# An antibody Fv against a bacterial MmcQ-like protein

The binder covers a surface of a bacterial MmcQ-like protein where a short, proline-containing loop runs from a helix into a strand. Further helices and the end of the target chain complete the patch, which offers both nonpolar side chains and exposed backbone.

Target sequence: MDFQQLRRYCLAKPGAIEDFPFGDDTHVIKVGGKMFALLTEKEQIPHISLKGEPEFSELLRAQYDAVKPGYHLNKRHWNTAEMDGSLPEEEVKGWIDLSYQLVVKGLKKAVRDELLM

Starting Fv: VH: EVQLVESGGGLVQPGGSLRLSCAASGFTLSDYWMHWVRQAPGKGLEWVASIHSLADVAYYADSVKGRFTISADTSKNTAYLQMNSLRAEDTAVYYCARGSEPVGTPRVSLRLYWGQGTLVTVSS VL: DIQMTQSPSSLSASVGDRVTITCRASQSILTYPAWYQQKPGKAPKLLIYSATRLESGVPSRFSGSRSGTDFTLTISSLQPEDFATYYCQQTDLVTMPLTFGQGTKVEIK

Structure prediction before any mutation:
């Protein structure tokens, strides 16, 4: 997946919005005011940072060289995937789905109720 | 005004093919989730397929997976359902529906806006 | 997959009756169901969304409620135009499949 394909997939999640708290080059994708994806591009290679359960995040890092602990993020819950062509696209979509689900599940009830109108 | 108009229904033999169209007006189709929902005579509503053409993602019910293909032509603001290897149990009114919110909306109401449906009859 | 089990499958009632229809999710869900009314030969019409919110133009005799995985549609005083089939519907936020209850047919007694 290229950068725009990743970005569009994230933004298609219900209630997802894009924000640029760190400047135009860093795309933060939020739901209910909480980040579920962070997208950057370094040397024309997309990087996506995603939330996961700690044990699952460790398994991914052990399985894929292109998956590292999240830079400047809680390393127990956040991984950064380098989209260098080595990662299966359908698995990456699944990781985005899991990150979104975790963030929505963790929203305070009042925030989740407002999101769900 | 928001409008969804289904077409392409008709009589077809088992094993045949048919393509349904859902012409959208009053909104940009690629900004929304689009759905096909069917209703067999005297039966309930059954989800068939969903697409978000901007995100390049589609999902299918197990009953139609491998036989049906949902697609969109953004230049015509139209969604399609290609139905192959049709069976008698595919006989239904097919509704097109739009999801509730466009991309970039910070809320999810999960409401559907429905077309009027097109009848597909699969019979010898 | 989440299943929506709707009950009763049919009921007979008189004009003026209070009618309650229940929809149960097979597991805890992150979203709240919608309720639709359908008359013969017509597309479904939205009544209630987000479990409790009344759609614009829908009479106030319709209401929705939620308790855990149980969701209810109530018609406080049944009118002649309310004889129809009612469906609950939920949407998975992640993969966007639509899940419908099997329907409740409300018939004149």
């Amino acid at each position: 997946m290229d950068f725009q394909q990743l970005r569009r997939y994230c933004l298609a999640k219900p209630g997802a919005i894009e924000d640029f708290p760190f400047g135009d080059d860093t795309h933060v994708i939020k739901v209910g005011g909480k980040m579920f994806a962070l997208l950057t591009e370094k040397e024309q290679i997309p990087h996506i940072s995603l939330k996961g359960e700690p044990e699952f995040s460790e398994l991914l890092r052990a399985q894929y060289d292109a998956v590292k602990p999240g830079y400047h993020l809680n390393k127990r819950h956040w991984n950064t995937a380098e989209m260098d062509g080595s990662l299966p696209e359908e698995e990456v979509k699944g990781w985005i789905d899991l990150s979104y689900q975790l963030v929505v599940k963790g929203l305070k009830k009042a925030v989740r109720d407002e999101l769900l109108m | 005004e928001v409008q969804l108009v289904e077409s392409g229904g008709g009589l077809v033999q088992p094993g045949g093919s048919l393509r349904l169209s859902c012409a959208a007006s009053g909104f940009t189709l690629s900004d929304y989730w689009m759905h096909w929902v069917r209703q067999a005579p005297g039966k309930g509503l059954e989800w068939v397929a969903s697409i978000h053409s901007l995100a390049d993602v589609a999902y299918y019910a197990d009953s139609v997976k491998g036989r049906f293909t949902i697609s969109a032509d953004t230049s015509k603001n139209t969604a399609y359902l290609q139905m192959n290897s049709l069976r008698a149990e595919d006989t239904a009114v097919y509704y097109c529906a739009r999801g509730s919110e466009p991309v970039g909306t910070p809320r999810v109401s999960l409401r559907l806006y429905w077309g009027q449906g097109t009848l597909v009859t699969v019979s010898s | 997959d989440i299943q929506m089990t709707q009950s009763p499958s049919s009921l007979s009632a008189s004009v003026g009756d209070r009618v309650t229809i229940t929809c149960r999710a097979s597991q805890s869900i992150l979203t709240y169901p919608a309720w639709y009314q359908q008359k013969p030969g017509k597309a479904p019409k939205l009544l209630i969304y987000s479990a409790t919110r009344l759609e614009s133009g829908v009479p106030s005799r319709f209401s929705g409620s939620r308790s855990g995985t149980d969701f209810t549609l109530t018609i406080s005083s049944l009118q002649p135009e309310d004889f129809a089939t009612y469906y609950c519907q939920q949407t998975d936020l992640v993969t966007m499949p639509l899940t419908f209850g099997q329907g409740t047919k409300v018939e004149i007694k």

Binder residues are marked heavy or light and numbered sequentially along each chain; unmarked residues belong to the target. All structures and effects on binding described here are computed predictions, not measurements. Each variant is built on the current lead, initially the starting Fv, and compared with it.

## 1. Heavy L54D

Heavy L54D yields a far looser predicted binder and is dropped. The CDR-H2 leucine rests against the helical R8. Aspartate might seem a natural partner for arginine, but it is shorter and costly to remove from water. The variant cannot be placed reliably on the target, so this explanation is tentative.

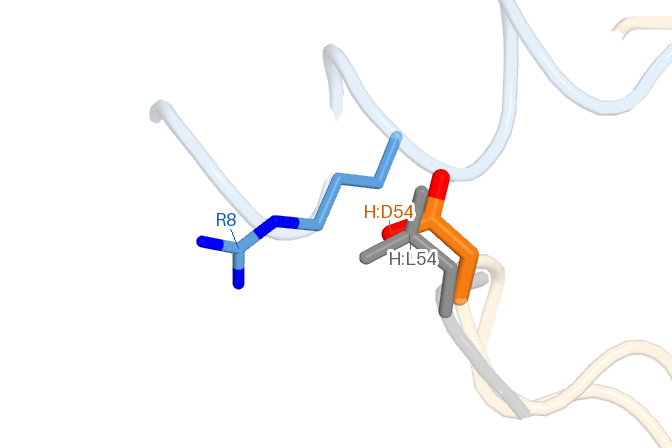
Heavy L54D is overlaid on the earlier pose beside R8, with the old side chain gray, the new one orange and the target blue. Only one of the repeated predictions is pictured each time, with dashes for its possible hydrogen bonds; the text follows the consensus of the predictions, so the two can differ.

## 2. Light T31S

The predicted verdict on light T31S is destabilizing for binding. The CDR-L1 threonine lies against L116, whereas serine only grazes it. Serine keeps the hydroxyl but lacks the methyl group, which probably supplies the nonpolar contact. Threonine stays.

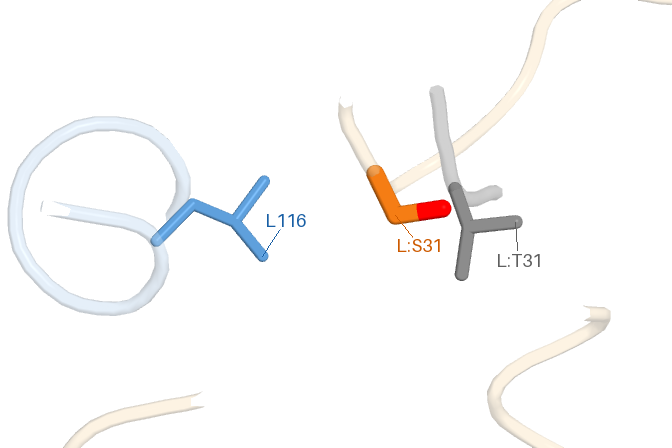
Light T31S is shown beside L116.

## 3. Heavy G104S

Grafting heavy G104S onto the current lead loosens its modelled grip, so glycine is retained. This CDR-H3 glycine skims A16 and I17, while serine skims only I17. New packing appears elsewhere, but heavy W33 loses its hydrogen bond to the A12 backbone, heavy V57 leaves Y9 and heavy V103 leaves L11. Such scattered changes suggest that glycine permits a loop shape that seats the whole binder.

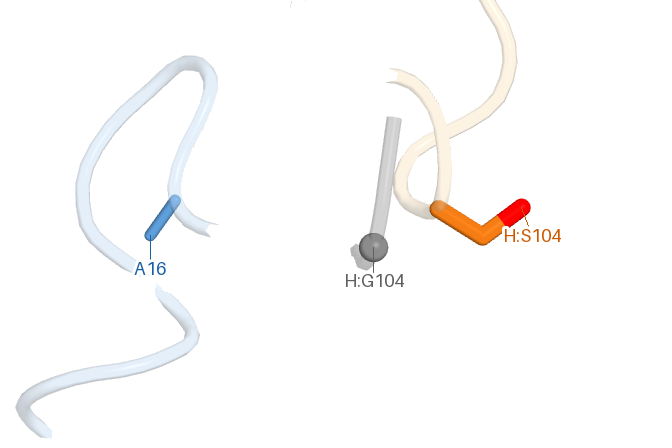
Heavy G104S is shown with A16.

## 4. Heavy E101T

Heavy E101T is predicted to make the Fv bind better, and it enters the current lead. The CDR-H3 glutamate has no lasting target contact, while threonine brushes P14 and G15, and light L93 gains packing against Y100. A small, uncharged side chain is plausibly easier to accommodate beside a proline and glycine that offer no countercharge.

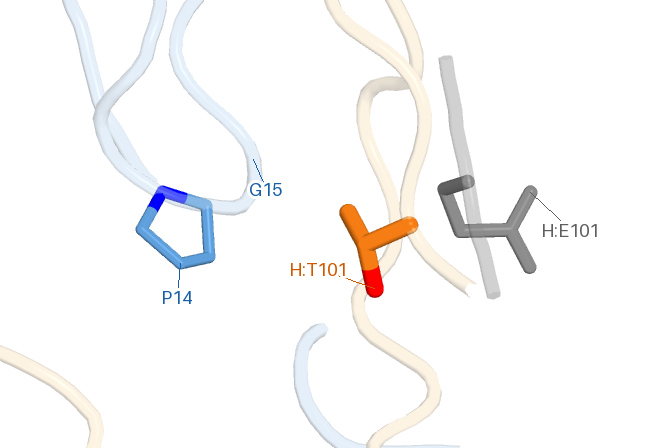
Heavy E101T is shown with P14 and G15.

## 5. Light M96Y

Light M96Y gives a looser computed complex and is set aside. Both methionine and tyrosine pack against P14 from CDR-L3, and the variant adds contact between light L30 and V104. The contacts do not explain the loss, although a rigid ring may fit less comfortably than flexible methionine.

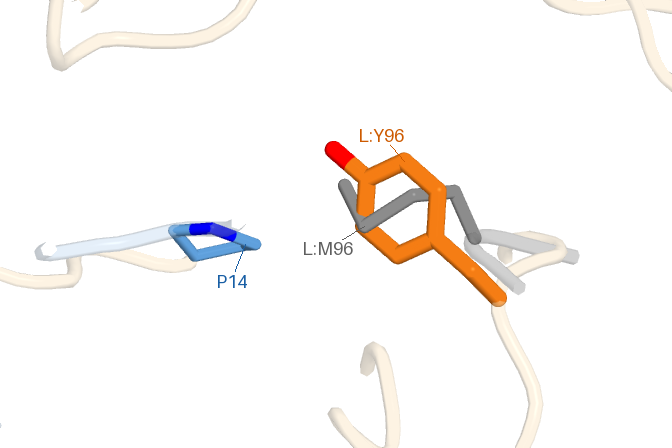
Light M96Y is shown beside P14.

## 6. Heavy G104Y/light R53I

The pair heavy G104Y/light R53I is predicted to be strongly destabilizing for binding, and neither swap is kept. In the current lead, the glycine lies close to A16 and I17, and the CDR-L2 arginine rests on M117. Tyrosine could crowd the loop and isoleucine could fall short of M117, but the variant has no dependable modelled placement, and the effects cannot be separated.

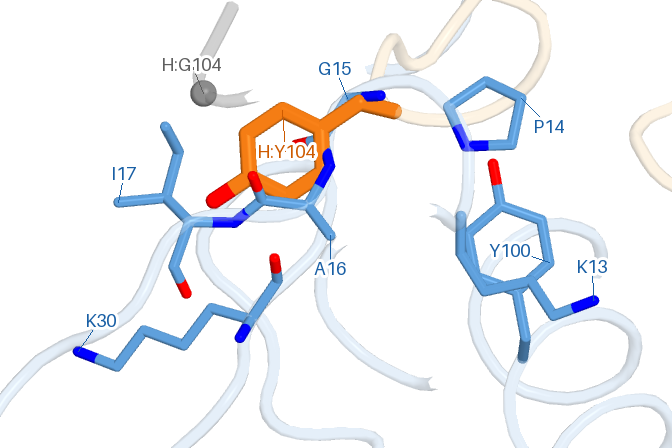
Heavy G104Y is overlaid on the earlier pose, with K13 through I17, K30 and Y100.

## 7. Heavy G99M

Adding heavy G99M improves the predicted grip, and this variant becomes the current lead. Glycine at the base of CDR-H3 makes no steady contact, whereas methionine reaches P14. Light L30 also gains packing against R112. The side chain may help by filling space or supporting the loop, so the proline contact need not be the cause.

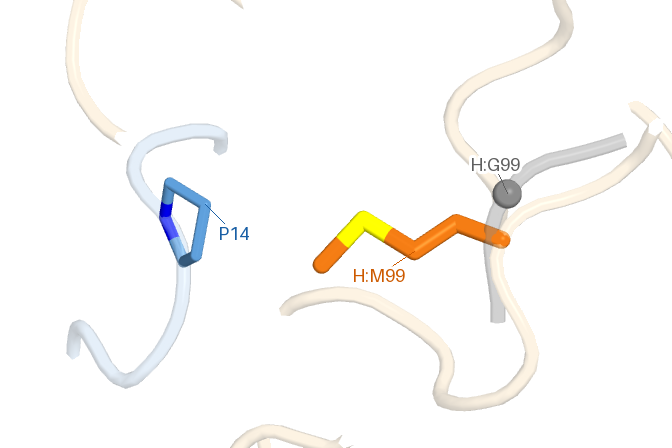
Heavy G99M is shown with P14.

## 8. Heavy S53T

With heavy S53T, the Fv is expected to bind about the same, and serine stays. Neither residue engages the target steadily from this CDR-H2 position. Elsewhere, light Y49 gains contact with M117 and light M96 with P14, while light S50 loses its hydrogen bond to the L116 backbone. These shifts may offset one another.

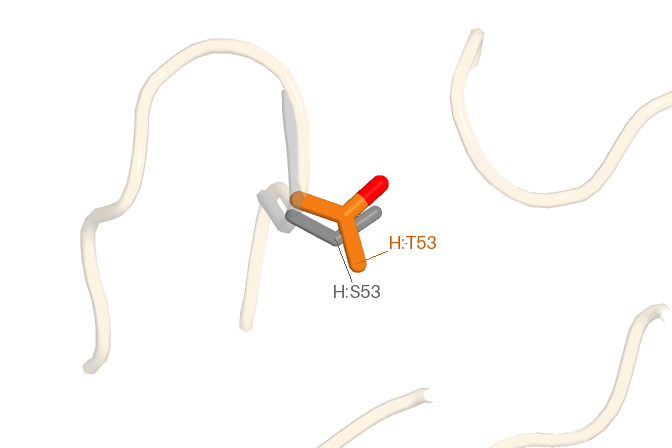
Heavy S53T is shown with no target residue near enough to draw.

## 9. Heavy T105G/light Y32A

Heavy T105G/light Y32A yields a much looser predicted binder and is discarded. Threonine and glycine alike only brush G15, A16 and I17. Light Y32 hydrogen-bonds to D113 in the starting Fv, but has no steady contact in the current lead, and alanine makes none either. The contacts leave the loss unexplained; either truncation might deprive a loop of internal support.

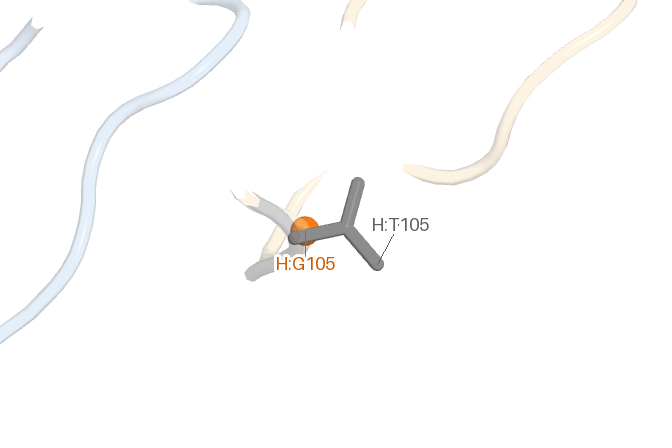
Heavy T105G is shown with no target residue in drawing range.

## 10. Heavy G104W

The computed verdict on heavy G104W is destabilizing for binding, and the swap is rejected. Where glycine lightly touches L11, A16 and I17, tryptophan packs against L11 and hydrogen-bonds to its backbone. Light L93 and light M96 also gain contact, with V104 and P14 respectively. Since small serine and large tryptophan both fare worse, glycine's backbone freedom probably matters more than added contact.

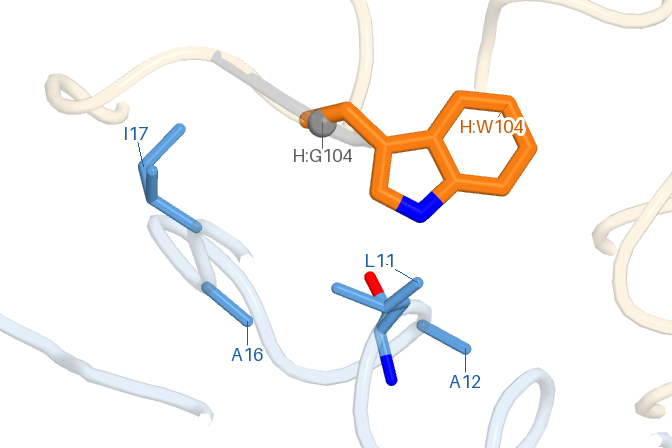
Heavy G104W is shown with L11, A12, A16 and I17.

## 11. Heavy M99Q

Introducing heavy M99Q leaves the modelled grip essentially unchanged, so methionine remains. Glutamine gives up the P14 contact, while light M96 gains packing there and light L93 meets V104. The light S50 hydrogen bond moves from the backbone of L116 to that of M117. Either these changes compensate, or the advantage over glycine comes from having a side chain to support CDR-H3.

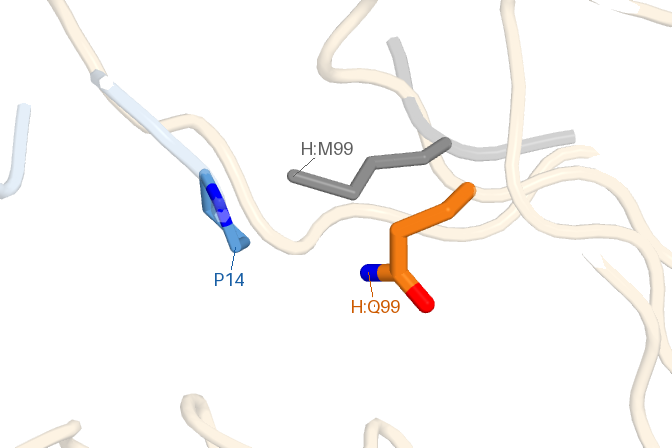
Heavy M99Q is shown with P14.

## 12. Heavy V57P/light Y32F

Heavy V57P/light Y32F is predicted to make the Fv bind worse and is not carried forward. Proline preserves valine's packing against Y9, and phenylalanine, like tyrosine, has no steady partner. The losses fall at the target's tail: heavy V108 leaves L116, light R53 leaves M117, and light S50 trades the L116 backbone for that of M117. A poorer hold there may be responsible, but neither swap can be singled out.

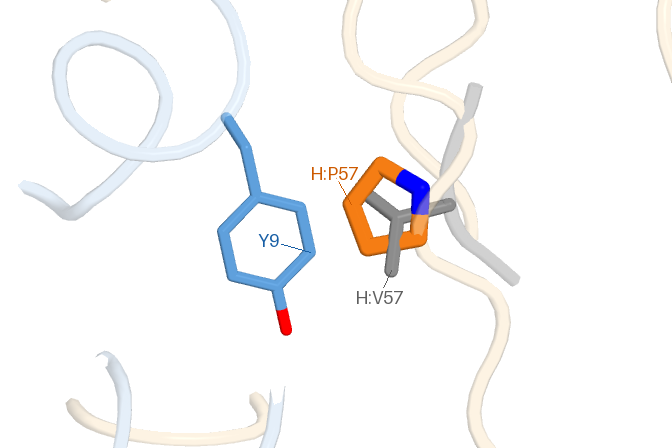
Heavy V57P is shown beside Y9.

## 13. Light R53W

Light R53W produces a looser binder in the prediction, so arginine is kept. Arginine lies against the terminal M117, whereas tryptophan finds no steady contact, and new packing of light M96 on P14 does not make up the difference. A long, flexible side chain may follow the chain end more easily than a rigid ring.

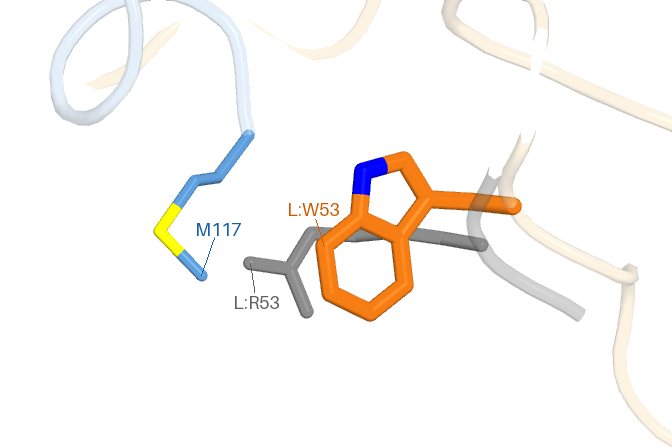
Light R53W is shown with M117.

## 14. Heavy P106T

Heavy P106T is computed to be about neutral for binding, and the current lead stands. Proline and threonine both pack against I17 on the target's strand. A compact side chain with some nonpolar surface appears sufficient at this CDR-H3 position.

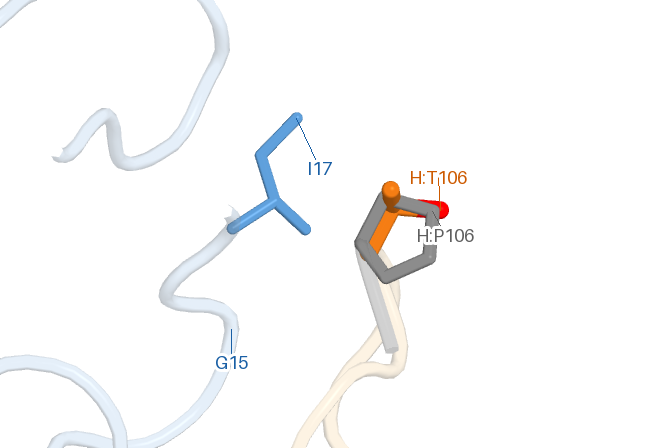
Heavy P106T is shown with G15 and I17.

## 15. Heavy P102A/light P97I

Grafting heavy P102A/light P97I onto the current lead greatly improves its predicted grip, and both swaps are adopted. Neither position holds a steady target contact before or after. Elsewhere, heavy A55 gains packing against Y9, heavy T101 settles onto P14, and the heavy D56 backbone hydrogen-bonds to K93. The heavy W33 bond to A12 and the light L30 contact with R112 are lost. Replacing the prolines may let CDR-H3 and CDR-L3 reseat the binder, although each swap's share is unknown.

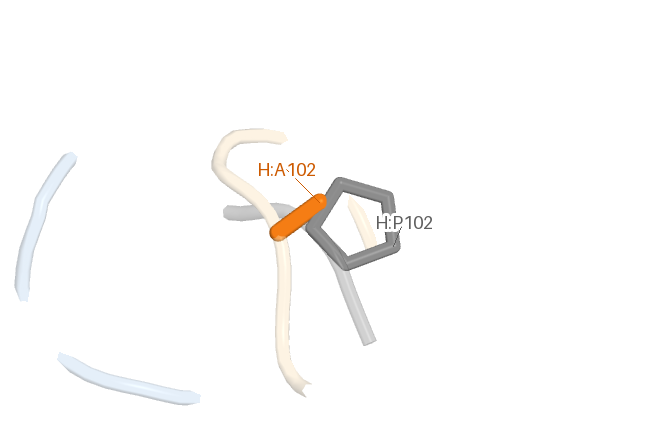
Heavy P102A is shown with no target residue near enough to draw.

## 16. Heavy L54R/heavy T105V

With heavy L54R/heavy T105V, the Fv is expected to bind much as before, and the pair is not adopted. Arginine packs against R8 as leucine does, despite the like charges, and valine grazes G15, A16 and I17 as threonine does. Set beside the aspartate variant, this suggests that packing against R8 matters more than complementing its charge, though the paired swaps could mask each other.

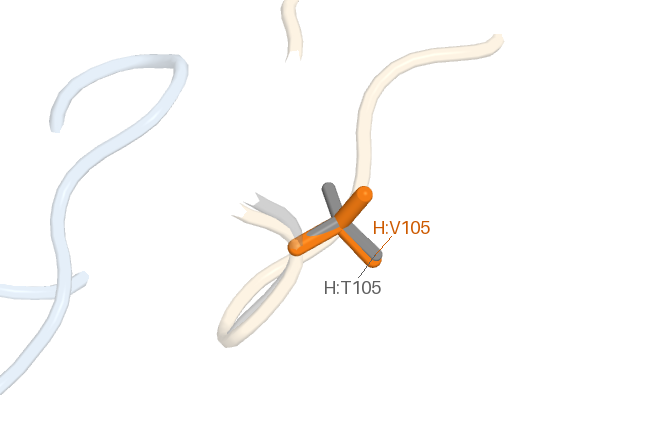
Heavy T105V is shown with no target residue in drawing range.

## The final design and what the target favors

The best design is variant 15, which carries heavy G99M/heavy E101T/heavy P102A/light P97I. It is predicted to bind far better than the starting Fv, and its interface is modelled with confidence.

Final Fv: VH: EVQLVESGGGLVQPGGSLRLSCAASGFTLSDYWMHWVRQAPGKGLEWVASIHSLADVAYYADSVKGRFTISADTSKNTAYLQMNSLRAEDTAVYYCARMSTAVGTPRVSLRLYWGQGTLVTVSS VL: DIQMTQSPSSLSASVGDRVTITCRASQSILTYPAWYQQKPGKAPKLLIYSATRLESGVPSRFSGSRSGTDFTLTISSLQPEDFATYYCQQTDLVTMILTFGQGTKVEIK

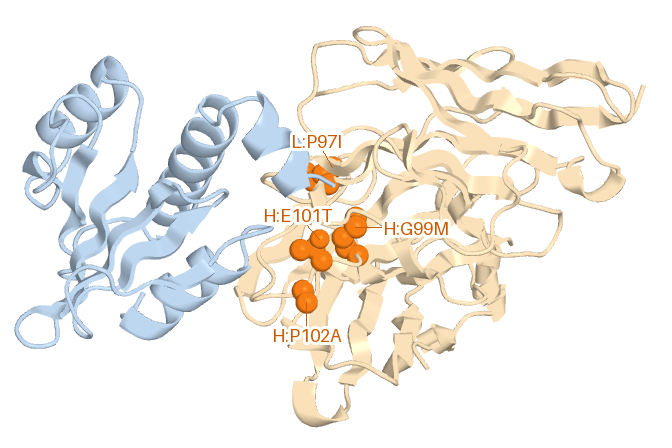
The final complex shows the target in pale blue, the binder in pale orange and the side chains changed from the start as orange spheres.

The predictions favor a binder that surrounds P14 with uncharged, largely nonpolar side chains: heavy T101, heavy V108, light L93 and light M96. Backbone hydrogen bonds from heavy V108 to L115, light V94 to K13 and heavy D56 to K93 accompany this packing. At the target's tail, they favor threonine at light 31 against L116 and arginine at light 53 against M117. Heavy R107 forms a modelled salt bridge to E114, though no swap tests it.

Heavy 54 appears to need enough hydrocarbon to lie along R8, while heavy 106 accepts proline or threonine against I17. Loop shape seems as important as direct contact: the predictions prefer glycine at heavy 104, methionine or glutamine at heavy 99, and alanine at heavy 102 together with isoleucine at light 97. They disfavor aspartate at heavy 54, glutamate at heavy 101, the aromatic rings tried at heavy 104, light 53 and light 96, and trimming heavy 105 and light 32 together.